Designing a minibinder against a fungal thaumatin-like protein

A phenylalanine on one strand of the target stands out at this site, because side chains from both ends of the binder gather around it. The target is a thaumatin-like protein from Agaricomycetes, and the binder is a 65-residue minibinder whose strands pair with the target's own. Every structure and every verdict on binding here comes from computation, not from experiment.

Target sequence: MKGVFALAPIAVASTVSARTFTVRNNCAYTARPGLFTDPNVGPTRPDQPTGWEAAPEWTLQGDGNLDYYDVSLVDGFNIPMAITNNVNYPVADCPVDLTATCPGELASAAGCASACFANLDGNQQDSANCCSGSHSTPNTCPPDGVQSYDLFKGACLNSYAYAYDESSGTALWTCDSSLNADYTLTFCP

Starting binder sequence: MRLREGWERYDYTLEAGEALELRIPDGMEVVVVDLDGPFVHARLPLKGEKPRPHDDDALPFDRER

Predicted starting complex, target first:
Amino acid sequence: MKGVFALAPIAVASTVSARTFTVRNNCAYTARPGLFTDPNVGPTRPDQPTGWEAAPEWTLQGDGNLDYYDVSLVDGFNIPMAITNNVNYPVADCPVDLTATCPGELASAAGCASACFANLDGNQQDSANCCSGSHSTPNTCPPDGVQSYDLFKGACLNSYAYAYDESSGTALWTCDSSLNADYTLTFCP
Amino acid sequence: MRLREGWERYDYTLEAGEALELRIPDGMEVVVVDLDGPFVHARLPLKGEKPRPHDDDALPFDRER
Repeated sequence: MKGVFALAPIAVASTVSARTFTVRNNCAYTARPGLFTDPNVGPTRPDQPTGWEAAPEWTLQGDGNLDYYDVSLVDGFNIPMAITNNVNYPVADCPVDLTATCPGELASAAGCASACFANLDGNQQDSANCCSGSHSTPNTCPPDGVQSYDLFKGACLNSYAYAYDESSGTALWTCDSSLNADYTLTFCP
Repeated sequence: MRLREGWERYDYTLEAGEALELRIPDGMEVVVVDLDGPFVHARLPLKGEKPRPHDDDALPFDRER
């Protein structure tokens, strides 16, 4: 007599994954981060008592296999920071205080502005510093035309130093998405 | 700073040594700005799609120039 097993359908769960993102203030002073996201796939609203829960709309297993992360100096610098992970992948960071070496034409109360943000060439709508207007492609905006590039990239090799800096291989970082990495953004790392 | 349609902004204050922990679904972009300086500092995580260059069109807000 043959035993009959009823096969319950095994629901193949779509990998609805959520990552833990930690923002840590390791400075000796108060930090005021603003977090911006799209509410259709974004975190719950900030009045949640602890952390955001996963939003009801998911992007289930996209076509890509990579997480992307970066730290940017495209606008300028005011707080040292690093993005670390729990899977031993590269750190994106600007861990030094660029305000200490900021040239006077870039210095402000807000920090050390980029040549774009400081409007050094006088026309942000068509600027090699901003990669705008006639300079709005990688080929028309090489880094050697960006007046703040050497200062920012020399101090913070692992950050964007201008709008197209992914071409340097040292600005836009990737991690294999299948690792389900968690990330920490640390101020004053 | 004027948010582009569809974006939301969440402001936090972290005293020295404090941390904030968030759960973020895959495919969700988070842009982090220091509210005491108007500079965009980080993007995290952008699963499945290479992000735009860091030009003005990548910002969650319009910037007057």

That phenylalanine is target F36. Target residues are always introduced as such, and all others belong to the binder. Each design is made from the baseline, the best sequence so far, and compared with it.

The first design is Y12->N + V30->P. Both original side chains rest against target L35, and Y12 also contacts target P33. The pair is predicted to impair binding and is dropped. N12 still bonds to target P33, but neither new residue reaches target L35. Lost hydrophobic contact may be the cause, though proline also tends to fit poorly in a strand.

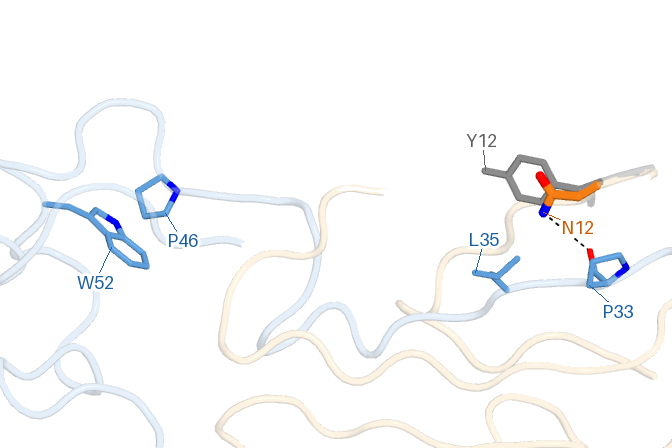
Y12->N is shown near target P33, L35, P46 and W52, with the old side chain gray, the new one orange and target residues blue. Throughout, dashed lines are the polar contacts of just the one model drawn; the text follows the consensus of the predictions, so the two can differ.

R43->V replaces an arginine that forms both a salt bridge and a backbone hydrogen bond with target D70. Predicted binding is about the same, so the baseline stays. Valine keeps only the backbone bond, suggesting that the salt bridge adds little here.

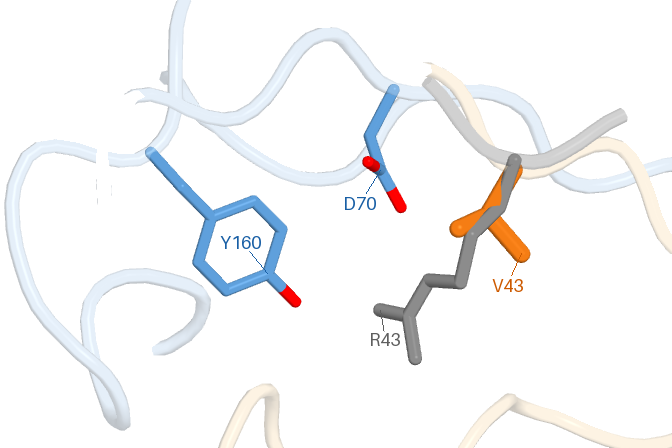
R43->V is shown with target D70 and Y160.

V40->T changes a loop residue whose backbone hydrogen-bonds to target D75. This substitution is predicted to improve binding and enters the baseline. T40 bonds to the backbone of target G76, N78 and I79 and lies against target I79 and M81. Threonine is about the size of valine but carries a hydroxyl, which probably lets it satisfy polar groups in this target loop without crowding them.

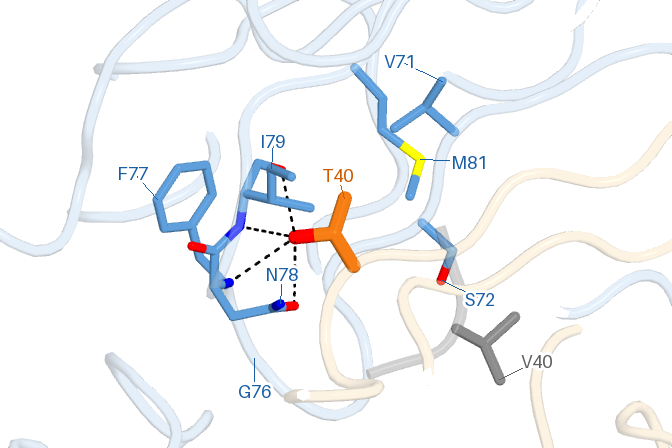
V40->T is shown near target G76, N78, I79 and M81, with the old binder laid onto the new pose.

In E15->D + R63->F, the original glutamate hydrogen-bonds to target N25 and T30, and the arginine forms a salt bridge with target D75. The design is roughly level by the score and is not adopted. D15 keeps the hydrogen bonds, while F63 leans on target D75 and F117. Aromatic contact may offset the lost charge pair.

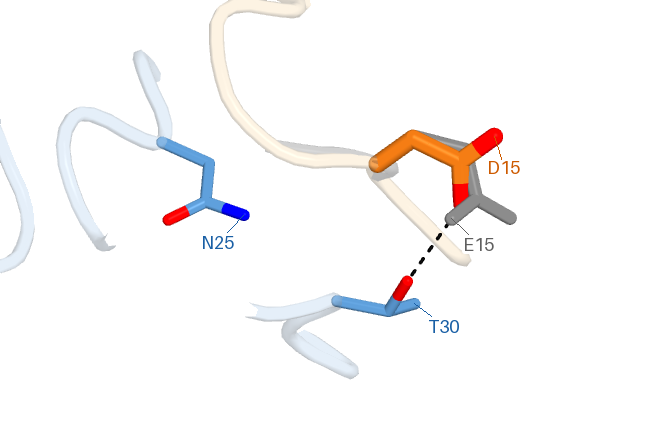
E15->D is shown beside target N25 and T30.

F61->L + R65->H alters the binder's tail, where F61 touches target F36 and R65 touches target F117. Predicted binding hardly moves, and the baseline stands. L61 still meets target F36, whereas H65 finds no lasting partner. Leucine seems an adequate hydrophobic replacement, and the terminal contact appears dispensable.

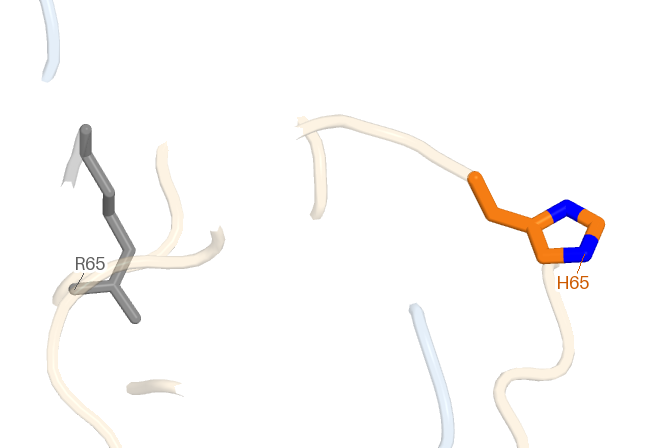
R65->H is shown with the old binder laid onto the new pose and no target residue close enough to draw.

Next comes R23->F + F39->I. R23 touches target A18, while F39 nestles among target residues D75 to N78, A110 to A113, and F117. The result is a near tie by the score, and neither substitution is kept. F23 only grazes the target. I39 loses target G111 to A113 and F117 but holds the rest, so a large ring may be unnecessary there.

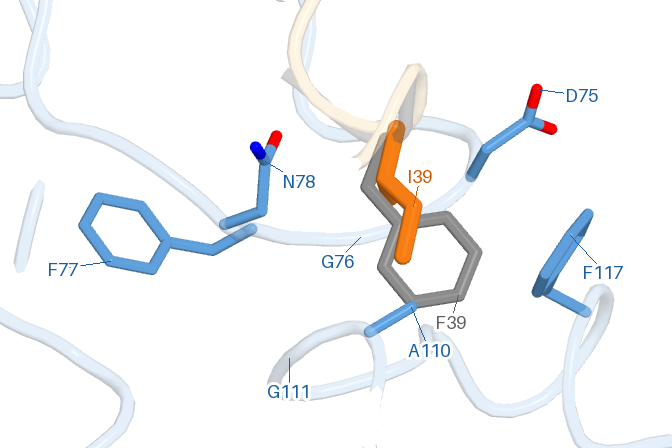
F39->I is shown among target D75 to N78, A110, G111 and F117.

A42->Y + R65->I replaces an alanine facing target I83 and L185, along with the arginine beside target F117. This design is predicted to bind worse and is set aside. Y42 additionally reaches target F21, but nearby T40 loses its bond to target I79, and I65 has no stable contact. Since losing the contact at position 65 is tolerated with histidine, crowding by tyrosine is the likelier explanation, although it is not tested alone.

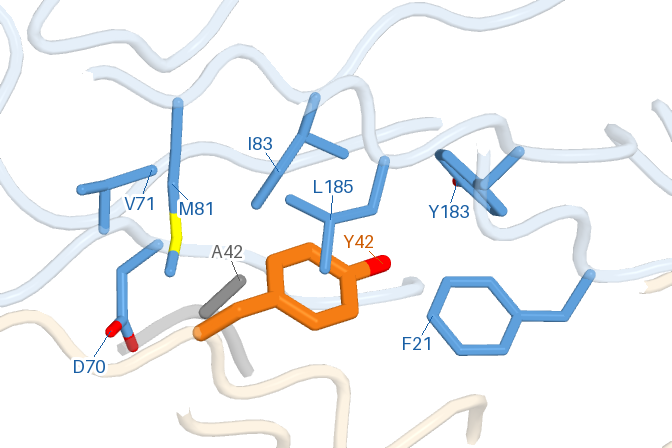
A42->Y is shown with target F21, M81, I83 and L185.

Y12->N + L14->D changes two nearby residues. Y12 covers target P33 and L35, while L14 contacts target V23, N25 and P33 and pairs with the backbone of target A31. The design is inferior by the score, leaving the baseline in place. N12 disengages, D14 merely brushes target R32, and neighboring E15 loses its hydrogen bonds. Putting polar and charged groups on this largely nonpolar patch probably loosens the whole segment.

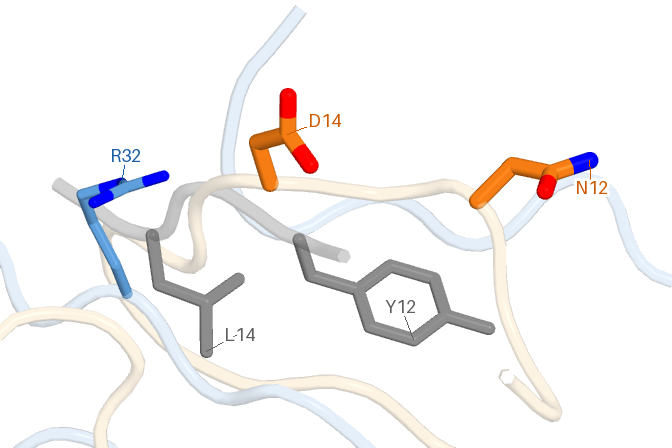
Y12->N + L14->D is shown with target R32, the old binder laid onto the new pose.

In R23->F + P60->V, the outgoing residues touch target A18 and F36, respectively. Predicted binding is essentially unchanged, and so is the baseline. F23 again makes only glancing contact. V60 leaves target F36, but L59 moves against it, which suggests that the tail can cover this ring in more than one way.

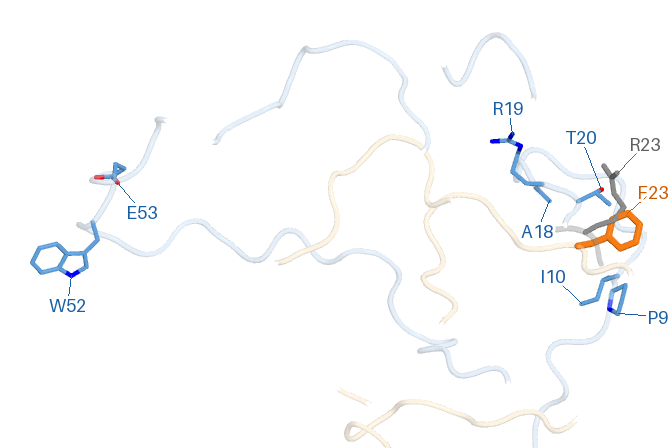
R23->F is shown near target A18, R19, T20 and W52.

L14->P + D34->G replaces the leucine on target V23, N25 and P33, and an aspartate that hydrogen-bonds to target N78 and touches target I79. Together they are predicted to impair binding and are discarded. P14 retains the backbone bonds, but Y12 and E15 each lose a hydrogen bond, and G34 gives up the bond to target N78. Distortion by proline, the loss of aspartate, or both could be responsible.

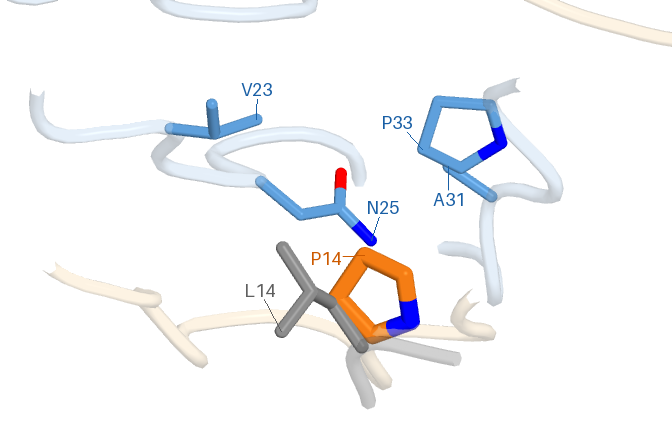
L14->P is shown with target V23, N25, A31 and P33.

L14->A changes that same leucine on target V23, N25 and P33, this time alone. The design is predicted to bind about as well as the baseline, which is retained. A14 preserves the backbone bonds to target N25 and A31 and still touches target P33. Backbone placement therefore seems to matter more here than side-chain bulk.

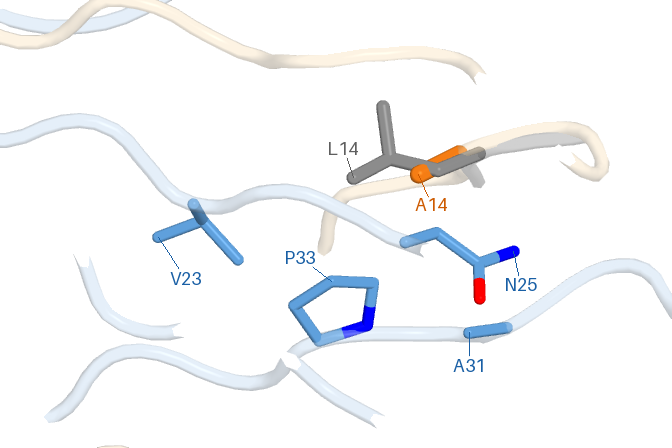
L14->A is shown with target V23, N25, A31 and P33.

The next design is L20->S + V31->F + T40->W + E49->V. L20 and V31 pair with the backbone of target V23 and F36, T40 bonds to target G76, N78 and I79, and E49 sits near the like charge of target D63. The combination is predicted to bind worse and is not kept. S20 and F31 maintain strand pairing, and V49 skims target Y68, but W40 loses all of threonine's hydrogen bonds. Tryptophan is plausibly too large for that niche, though the other substitutions may contribute.

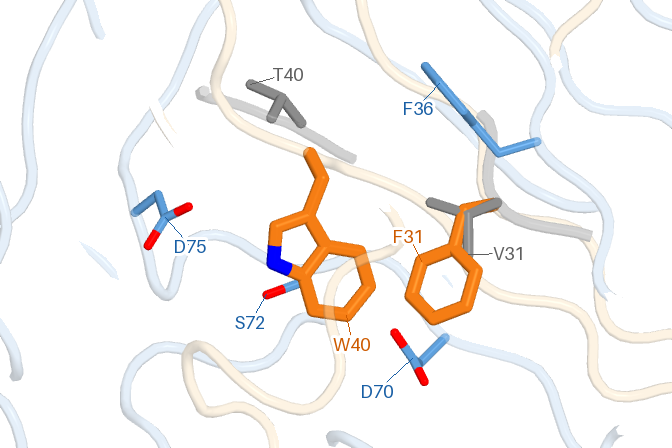
V31->F + T40->W is shown with target F36, D70, S72 and D75, the old binder laid onto the new pose.

E29->H replaces a glutamate lying close to the negatively charged target D38. By the score there is little difference, so E29 stays. H29 rests on target V41 and removes the like-charge pairing, which apparently costs little to begin with.

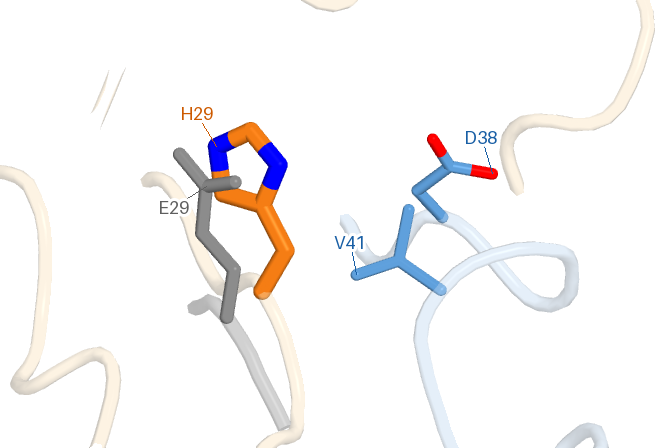
E29->H is shown beside target D38 and V41.

A42->G removes the methyl group that touches target I83 and L185. Predicted binding stays about level, and alanine is retained. G42 has only faint contact with this hydrophobic patch. Taken with the tyrosine design, this hints that the position tolerates shrinking more readily than a large increase in size.

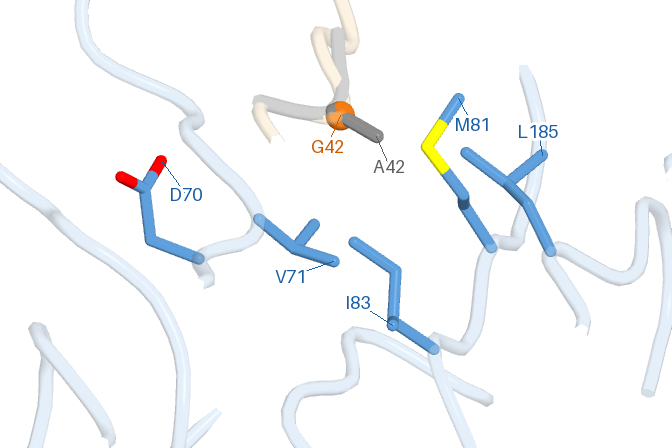
A42->G is shown with target D70, V71, M81, I83 and L185.

In L20->I + F39->L, the original L20 pairs with the backbone of target V23, and F39 lies between the target loops around G76 and A110. The design is superior by the score and becomes the baseline. I20 keeps its backbone bond and adds contact with target R45. L39 retains target G111 and F117 and a backbone bond to target N78, all of which isoleucine loses. Leucine may suit this recess, and a beta-branched residue may favor the strand at position 20, but their effects cannot be separated.

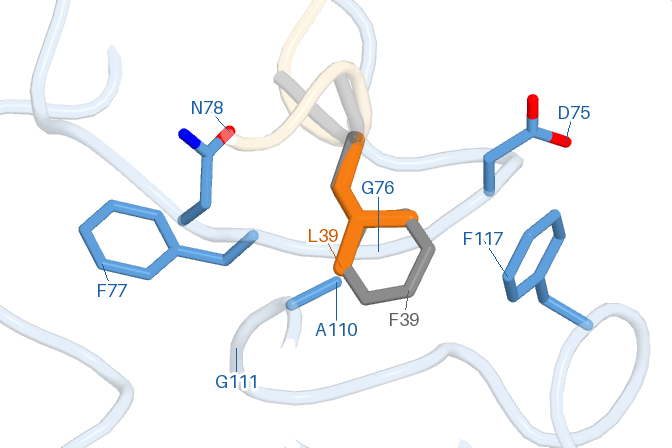
F39->L is shown among target D75 to N78, A110, G111 and F117.

Y10->R + H41->Q + P45->V + D55->T spans much of the interface. Y10 contacts target L35, G42 and P43, H41 meets target S72 and D75, P45 lies on target Y68, and D55 scarcely reaches target A163. The set is predicted to improve binding and is carried forward whole. Q41 now hydrogen-bonds to target D75, T55 touches target Y164, and V45 keeps proline's contacts. R10 retains only the backbone bond to target L35. The new contacts of Q41 and T55 could explain the gain, but no single substitution can be credited.

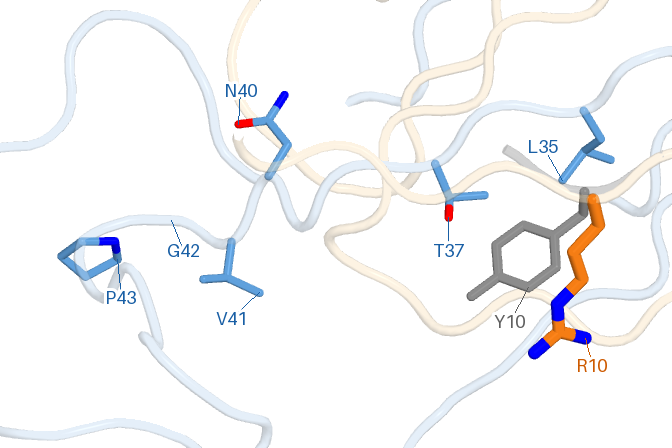
Y10->R is shown near target L35, T37, G42 and P43.

In T13->Q + L14->N + T40->N + H54->Y, T13 starts out grazing target T30, and L14 sits on target V23, N25 and P33. T40 bonds into the loop around target N78, and H54 contacts target D70, S72, V74 and Y160. Predicted binding is similar, so the baseline holds. Q13 settles on target T30, N14 keeps its backbone bonds, and Y54 preserves histidine's contacts. N40 still bonds to the backbone of target N78 and I79, suggesting that another compact polar residue can do threonine's job.

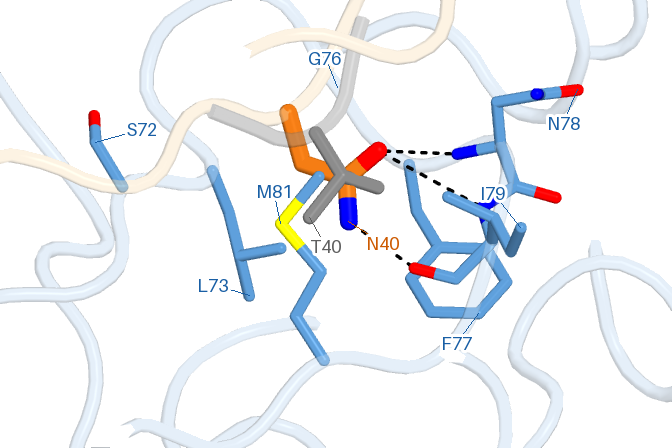
T40->N is shown with target G76, F77, N78, I79 and M81.

E8->T + Y12->M + I24->Y + P51->I replaces residues that contact, in order, target T37, target P33 and L35, target R19 and F21, and target Y68 and L172. This design is inferior by the score and is dropped. The new residues keep those contacts, and Y24 also reaches target T37, so their own contacts do not explain the result. Nearby, D26 loses its side-chain hydrogen bond and packing with target S17, perhaps because tyrosine shifts the strand.

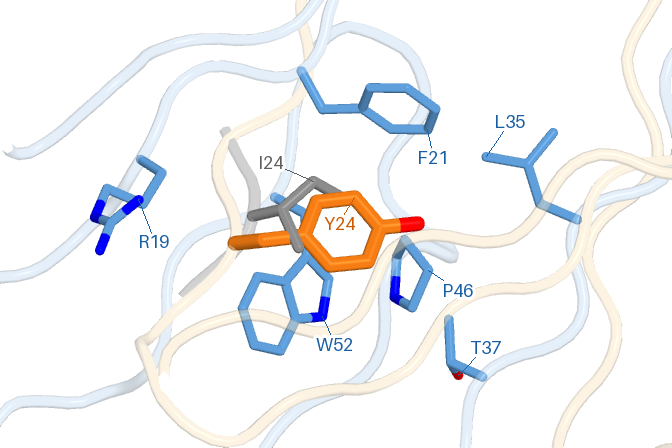
I24->Y is shown near target R19, F21, L35 and T37.

The best design overall carries Y10->R + L20->I + F39->L + V40->T + H41->Q + P45->V + D55->T. It is predicted to bind far better than the starting binder, and its interface is modelled with confidence.

Final binder sequence: MRLREGWERRDYTLEAGEAIELRIPDGMEVVVVDLDGPLTQARLVLKGEKPRPHTDDALPFDRER

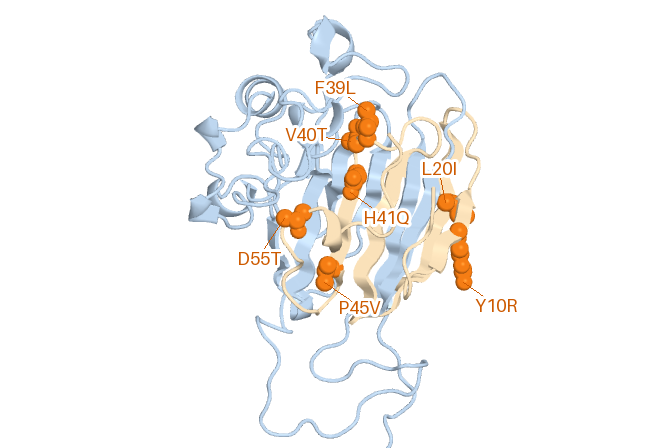
The whole final complex is shown with the target pale blue, the binder pale orange and the side chains that differ from the start as orange spheres.

For this target, the predictions favor a binder that keeps its backbone paired along target R19 to N25, A31 to D38, and L66 to S72. The clearest side-chain preference is at position 40, where a compact polar residue can hydrogen-bond to target N78 and I79. Threonine there is the only gain traced to a single substitution. Around it, the favored design has leucine at 39 reaching toward target F117, glutamine at 41 bonding to target D75, a small residue at 42, and aspartate at 34 bonding to target N78.

The predictions also favor keeping Y12 and V30 over target L35, although they are only changed in combination, and the best design retains hydrophobic cover on target F36. The salt bridges at 43 and 63 and the side chain at 65 appear replaceable, and position 14 accepts alanine or asparagine with its backbone bonds intact. The choices to avoid, all inferred from combined substitutions, are bulky aromatics at 40 and 42, short polar or charged residues at 12 and 14 together, proline at 14 or 30, and glycine at 34.